# Interface Replacements in a Nanobody Designed Against a DUF3781 Protein

The target is a DUF3781 domain-containing protein from Lactobacillaceae.

Target sequence: MDLAQISQRVSYTELVYQRVNKKLNIELSKPAIEALVQAVLSDATTTIERRGKNYYVSSVTRQVQLVVNAGNFRLITVNKL

Starting nanobody, numbered sequentially rather than by an antibody scheme: QVQLQESGGGLVQAGGSLRLSCTTSGFDSRRYVISWFRQAPGEEREFVGEIVWGVGLTRYADSVKGRFTISRDNAKNTFYLQMNSLKTEDTAVYYCARGRGEDSGYSPEGYDPWGQGTQVTVSS

This is the structural model for those sequences.
Amino acid sequence: MDLAQISQRVSYTELVYQRVNKKLNIELSKPAIEALVQAVLSDATTTIERRGKNYYVSSVTRQVQLVVNAGNFRLITVNKL
Amino acid sequence: QVQLQESGGGLVQAGGSLRLSCTTSGFDSRRYVISWFRQAPGEEREFVGEIVWGVGLTRYADSVKGRFTISRDNAKNTFYLQMNSLKTEDTAVYYCARGRGEDSGYSPEGYDPWGQGTQVTVSS
Repeated sequence: MDLAQISQRVSYTELVYQRVNKKLNIELSKPAIEALVQAVLSDATTTIERRGKNYYVSSVTRQVQLVVNAGNFRLITVNKL
Repeated sequence: QVQLQESGGGLVQAGGSLRLSCTTSGFDSRRYVISWFRQAPGEEREFVGEIVWGVGLTRYADSVKGRFTISRDNAKNTFYLQMNSLKTEDTAVYYCARGRGEDSGYSPEGYDPWGQGTQVTVSS
């Protein structure tokens, strides 16, 4: 499993930005959300687990988990840890 | 009432250090970006750096990267700008502001409210 591959390929639909803000209870712009995703993917302590068709990418340090489709690398949602 | 207030400005010799504070009230600062800007006389307001506290994300302008650090205290109502290796070109009024993170150009319209500013003067 390769976090660098996800970092290079992750993509965003228009609705996912609103979902991230809602799920994390924050008010970030699209570029800031994308920067957050890249920070999680580059964090040395980040772990990754595949569950069904998605990767679950977790940063305990940042208290954020990304859910990324393993087939097309779309960010599906995030969870607050 | 939503407020930010800067403090800690002053006169410092080149090569020195200074720590600015931004005290917030009236909103949940975890939900927003807290950004630092500066403005020298006759110049436009310039982005310095920002923090998204709730997720531990920081960003810095290239001109200050490696010299300035943004942090937050445990009480969760004060943000700091630690400025090291100061240069005369760092002389400016420094502002903190609430925003949503980078949009194209770091336009001042993307931030509300702003603090009143604190003067930093770096002498040679």

Every structure and effect described here comes from computational prediction, not from measurement.

## CDR1 and the target loop from Asn25 to Ser29

The first mutant, V33A, shortens a CDR1 valine that only grazes target Leu28. Predicted affinity rises, and the mutant becomes the baseline, the design on which further replacements are made. Ala33 is just as marginal to Leu28, but the nanobody shifts: its Arg59 now lies against target Ala35, while its Arg100 gives up a salt bridge to target Glu27 and its packing with Glu27 and Leu28. The smaller side chain probably helps indirectly, by letting the nanobody settle differently.

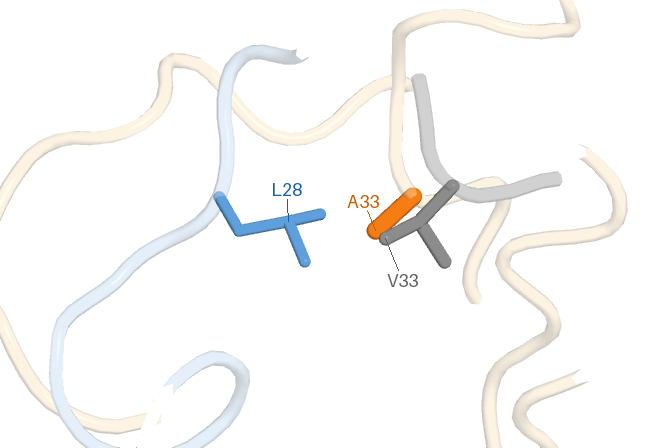
V33A beside target Leu28, with the old side chain in gray, the new one in orange and the target residue in blue. Throughout, dashed lines are the polar contacts of just the one model drawn; a bond that most other predictions lack is treated as absent in the text.

Y32D puts an aspartate in place of the CDR1 tyrosine that rests against target Glu27. Predicted binding is far weaker, and the calculation finds no reliable placement for the nanobody. A likely explanation is that a broad packing surface has been exchanged for a charge, here one that would repel the glutamate.

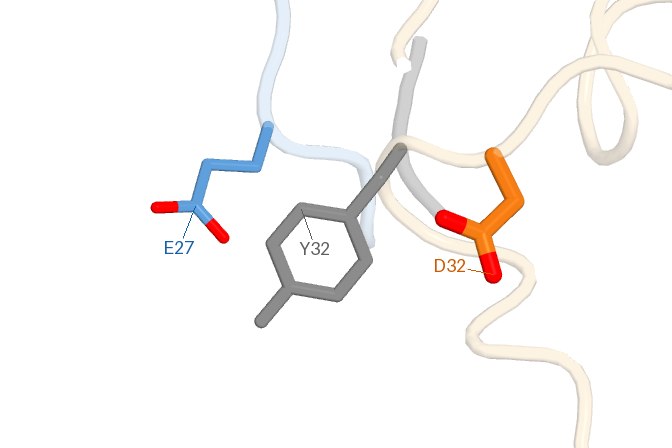
The Y32D replacement, shown with target Glu27.

R31V removes a CDR1 arginine that packs against target Asn25 and hydrogen-bonds to its side chain and backbone, while holding target Glu27 through a salt bridge and a backbone-to-backbone hydrogen bond. Predicted affinity falls sharply, and no dependable binding mode emerges. Valine presumably lacks both the reach and the polar groups needed to span these two residues.

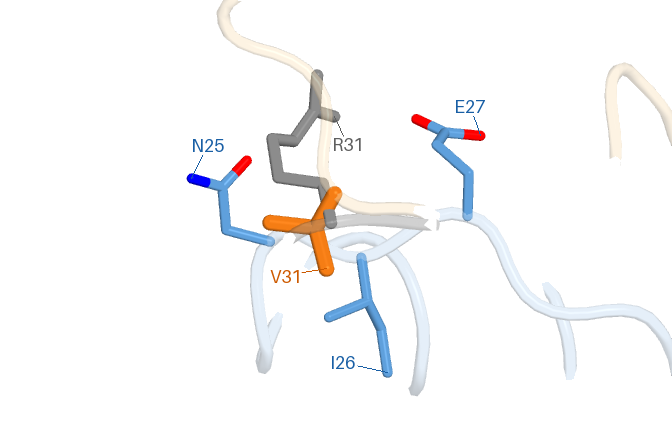
R31V, overlaid on the earlier design's pose, with target Asn25, Ile26 and Glu27.

## CDR2 and CDR1 near target Ile26, Glu27 and Leu28

G54S adds a small polar side chain in CDR2, where the glycine has no persistent contact with the target. The replacement is favored by the calculation and joins V33A in the baseline. Ser54 brushes target Ile26 and Arg62. It may fill a little space or restrain the loop, though such light contacts do not establish a cause.

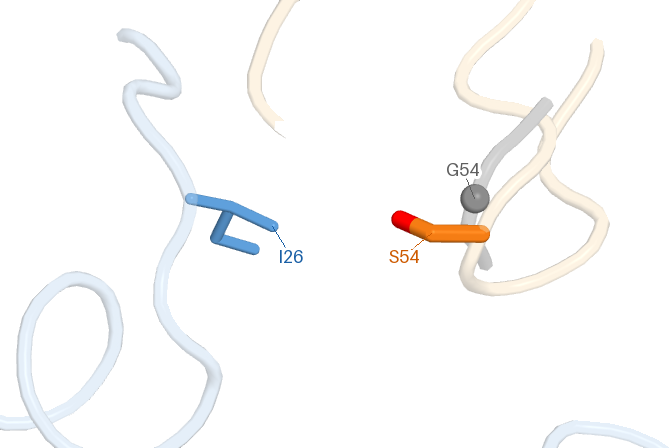
G54S in CDR2, drawn with target Ile26.

A33V restores the original CDR1 valine in place of an alanine that lies at the edge of contact with target Leu28. Predicted affinity is lower, so alanine stays. Valine again only skims Leu28, while nanobody Arg31 gains packing with target Glu27, and nanobody Arg100 with both Glu27 and Leu28. These gains do not explain the decline, but the preference for alanine now holds with and without Ser54.

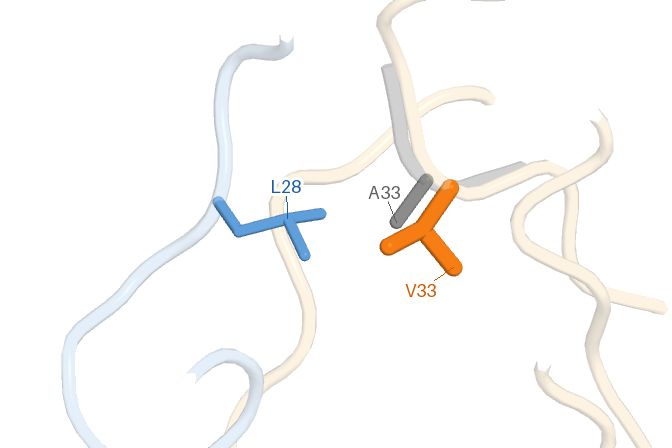
The A33V reversion next to target Leu28.

Y32D is next made on the baseline containing Ser54, again removing the tyrosine ring from target Glu27. It is strongly disfavored by the calculation. As before, the complex cannot be modelled with confidence, which suggests that the CDR2 serine does not make up for the lost ring and added charge.

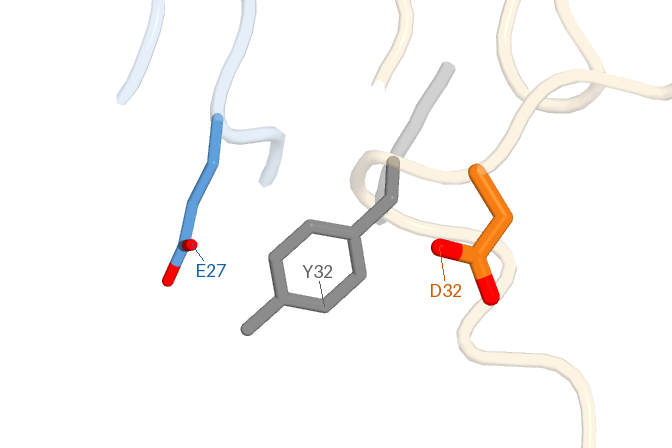
Y32D in the Ser54 background, with target Glu27.

## The CDR1 arginines

R30S replaces a nanobody arginine whose positive charge lies close to that of target Lys80. Predicted binding is weaker, and Arg30 is retained. Ser30 makes no lasting contact with the target. Separating like charges would ordinarily help, so the contacts leave this result unexplained.

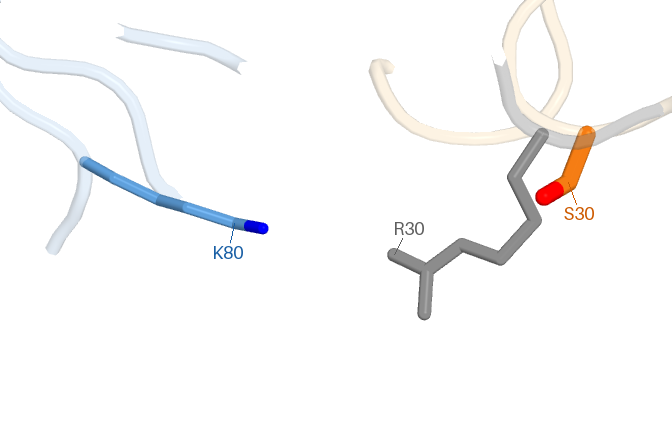
R30S and the nearby target residue Lys80.

R31N substitutes a short, neutral amide for the arginine that bridges target Asn25 and Glu27. This is expected to reduce affinity greatly. Asn31 lies against target Asn25 and Ile26 and keeps the backbone bond to Glu27, but the salt bridge and the hydrogen bonds to Asn25 are gone. Polarity alone appears insufficient without the length and charged tip of arginine.

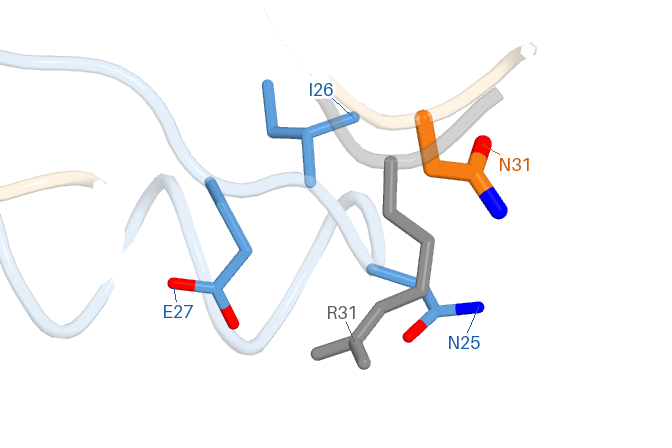
R31N alongside target Asn25, Ile26 and Glu27.

R31Y places a large aromatic side chain at the same position, where arginine bonds to target Asn25 and Glu27. Predicted affinity is much lower, and the baseline keeps Arg31. The mutant has no well-defined position on the target. Bulk and a hydroxyl seem unable to stand in for a guanidinium group, which can donate hydrogen bonds and pair with a carboxylate at once.

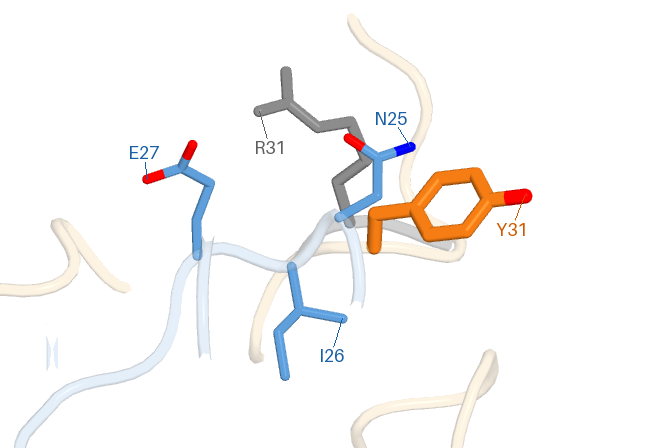
R31Y, shown with the target segment from Asn25 to Glu27.

## CDR2 at target Thr61 and Arg62

Y32H+G56Y alters two nanobody loops: Tyr32 in CDR1 leans on target Glu27, and Gly56 in CDR2 hydrogen-bonds through its backbone to target Arg62. Predicted affinity is essentially unchanged, and neither replacement is kept. His32 preserves the packing with Glu27, which nanobody Arg31 now shares, while Tyr56 retains the backbone bond and also lies against Arg62. Histidine may be an adequate ring at position 32, although opposing effects of the two replacements could also cancel.

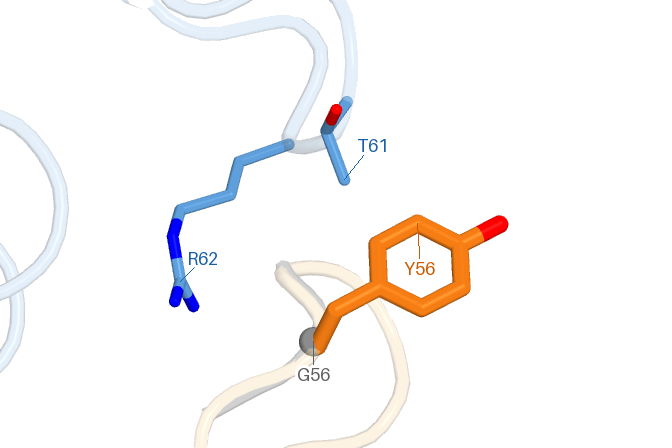
G56Y from the Y32H+G56Y mutant, with target Thr61 and Arg62.

G56Q+D103R replaces the same glycine, with its backbone bond to target Arg62, together with a CDR3 aspartate that packs and forms a salt bridge with target Lys30. Predicted binding is stronger, and both replacements enter the baseline. Gln56 keeps the bond to Arg62 and adds one to the backbone of target Thr61, whereas Arg103 has no stable partner. Elsewhere, nanobody Leu57 meets target Ala32, nanobody Arg59 meets target Pro31, and nanobody Gly101 gains a backbone-to-backbone bond with target Glu27. These additions plausibly outweigh the lost salt bridge, but neither replacement can be credited alone.

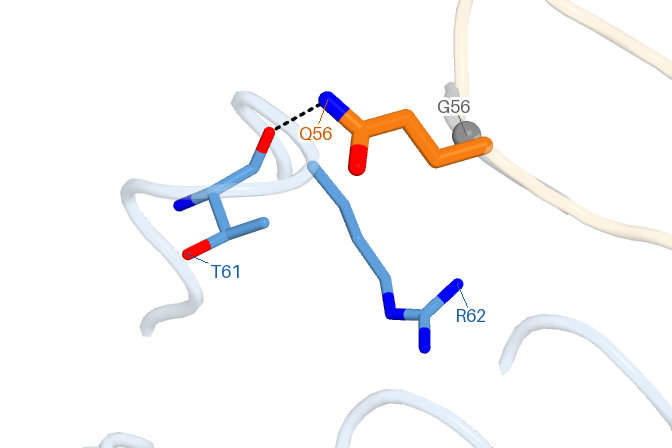
G56Q from the G56Q+D103R mutant, with target Thr61 and Arg62.

## CDR3 and the other loops along target Asn25 to Pro31

A33V+E102L changes the CDR1 alanine that grazes target Leu28 and a glutamate in CDR3. That glutamate hydrogen-bonds to target Gln18, rests against target Lys30 and pairs its backbone with that of Leu28. Predicted affinity falls, and the mutant is set aside. The nanobody shifts, leaving Val33 still marginal to Leu28 and Leu102 only lightly touching target Ser29 and Pro31.

Nanobody Arg31 and Arg100 gain packing with target Glu27, and Arg100 bonds to the Leu28 backbone. However, nanobody Arg31 and Gln56 lose their bonds to the backbones of target Asn25 and Thr61, and nanobody Leu57 leaves target Ala32. Since A33V was already disfavored alone, the decline need not be due to leucine.

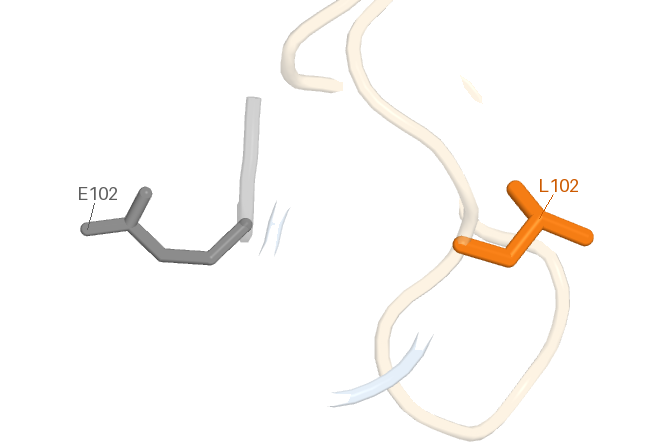
E102L from the A33V+E102L mutant, with the old nanobody overlaid on the new pose and no target residue near enough to draw.

E102I changes only that glutamate, the partner of target Gln18, Leu28 and Lys30. The replacement is expected to enhance affinity and is carried into the baseline. Ile102 gives up the hydrogen bond to Gln18, keeps the backbone bond to Leu28, and packs against target Tyr17 as well as Lys30. A nonpolar side chain probably suits the tyrosine ring and the aliphatic part of the lysine, and it costs less to remove from water than a carboxylate does.

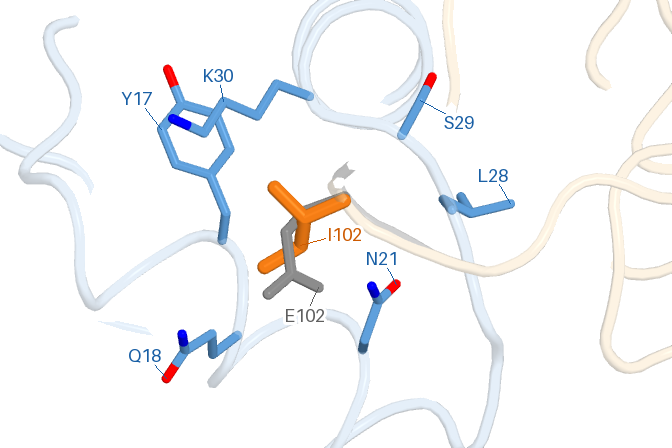
E102I among target Tyr17, Gln18, Asn21, Leu28, Ser29 and Lys30.

R31K+R59A replaces two nanobody arginines: Arg31, which engages target Asn25 and Glu27, and Arg59 in CDR2, which lies across target Pro31, Ala32 and Ala35. The pair is disfavored by the calculation and is not retained. Lys31 keeps only the backbone bond to Glu27, and Ala59 has no consistent contact.

CDR3 also rearranges. Its Gly101 and Ile102 lose their backbone pairing with target Glu27, Leu28 and Ser29, although Gly101 finds a different bond to Glu27, and nanobody Arg103 bonds to the Glu27 backbone and rests against Ser29. Lysine does not appear to reproduce the arginine network, but the cost cannot be divided between the two replacements.

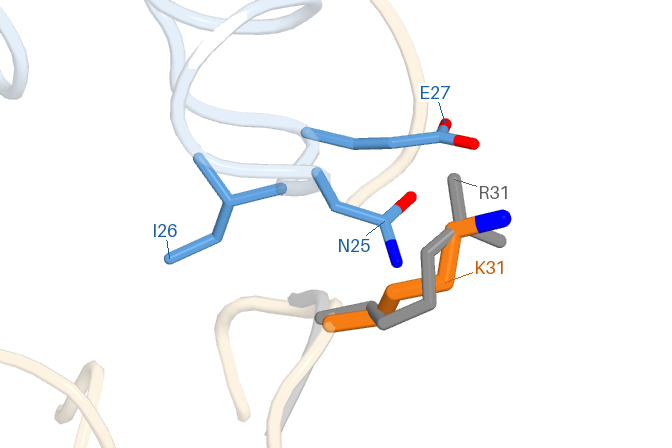
R31K from the R31K+R59A mutant, with target Asn25, Ile26 and Glu27.

Y106D exchanges a CDR3 tyrosine that sits against target Pro31 for aspartate. Predicted binding stays about the same, and the baseline keeps the tyrosine. Asp106 scarcely reaches Pro31, which suggests that this ring contact contributes little.

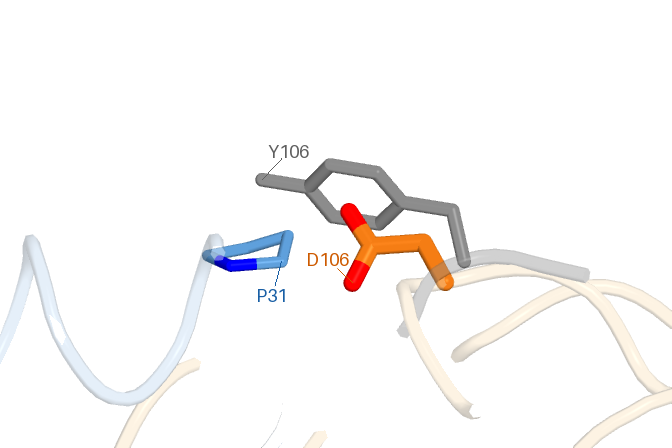
The Y106D replacement beside target Pro31.

## CDR3 and CDR1 at target Glu27

G101T introduces a branched side chain at the CDR3 glycine whose backbone hydrogen-bonds to the backbones of target Glu27 and Ser29. Predicted affinity falls steeply, so glycine remains. Thr101 packs against Glu27 and hydrogen-bonds to it, but the glycine's backbone pairing is lost, as is the packing of nanobody Leu57 on target Ala32 and of nanobody Tyr106 on target Pro31. Glycine probably permits a close approach or a backbone conformation that threonine cannot match.

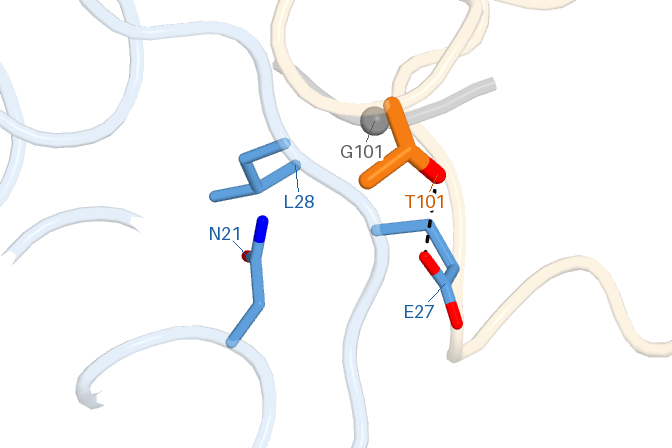
G101T, drawn with target Asn21, Glu27 and Leu28.

Y32R puts a positive charge in place of the CDR1 ring that lies on target Glu27. Predicted binding is much weaker, and Tyr32 is kept. Arg32 packs against Glu27 and forms a salt bridge with it, but nanobody Arg31 loses its own bridge to that residue. Nanobody Gln56 and Gly101 also lose their bonds to the backbones of target Thr61 and Glu27, respectively. The new arginine seems to compete for a carboxylate that already has a partner, unsettling the wider interface.

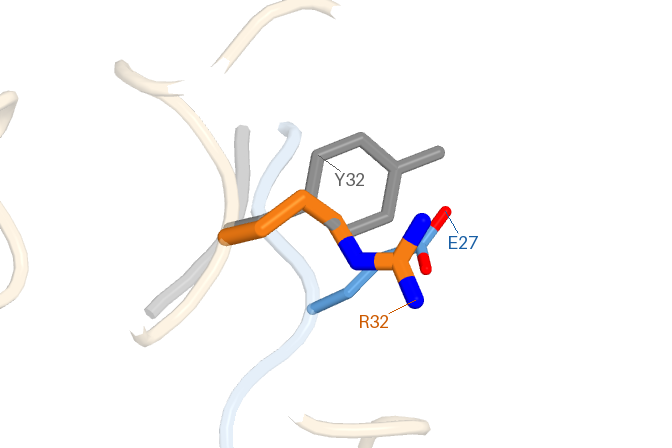
The Y32R replacement next to target Glu27.

## The interface as a whole

The best design is V33A+G54S+G56Q+E102I+D103R. Its predicted affinity is much higher than that of the starting nanobody, and its interface is modelled with confidence.

Final sequence: QVQLQESGGGLVQAGGSLRLSCTTSGFDSRRYAISWFRQAPGEEREFVGEIVWSVQLTRYADSVKGRFTISRDNAKNTFYLQMNSLKTEDTAVYYCARGRGIRSGYSPEGYDPWGQGTQVTVSS

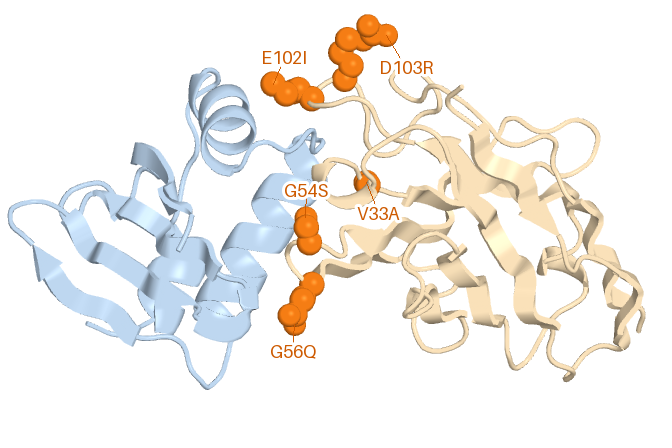
The final complex, with the target in pale blue, the nanobody in pale orange and the side chains that differ from the start as orange spheres.

The predictions favor a binder that holds the target loop from Asn25 to Ser29 with both CDR1 and CDR3. In CDR1, this calls for arginine at position 31 to span target Asn25 and Glu27, an uncharged ring at 32, and alanine rather than valine at 33. In CDR3, glycine at 101 pairs with the target backbone, and a nonpolar isoleucine at 102 continues that pairing while packing against target Tyr17 and Lys30. Position 106 appears more permissive.

CDR2 supplies most of the remaining modelled surface. Its aliphatic Val52, Val55 and Leu57, none of which was varied, cover target Leu28, Ala32, Ala35 and Leu36, and its long Arg59 lies along the same helix from Pro31 to Ala35. Serine is favored over glycine at 54. Glutamine at 56 reaches the backbone of target Thr61, although its benefit is seen only together with D103R.

The calculation most strongly disfavors valine, asparagine or tyrosine at nanobody position 31, a charge of either sign at 32, and threonine at 101, and it also prefers arginine to serine at 30. Above all, it argues against gaining a new side-chain contact at the expense of the Arg31 network or the backbone pairing of CDR3.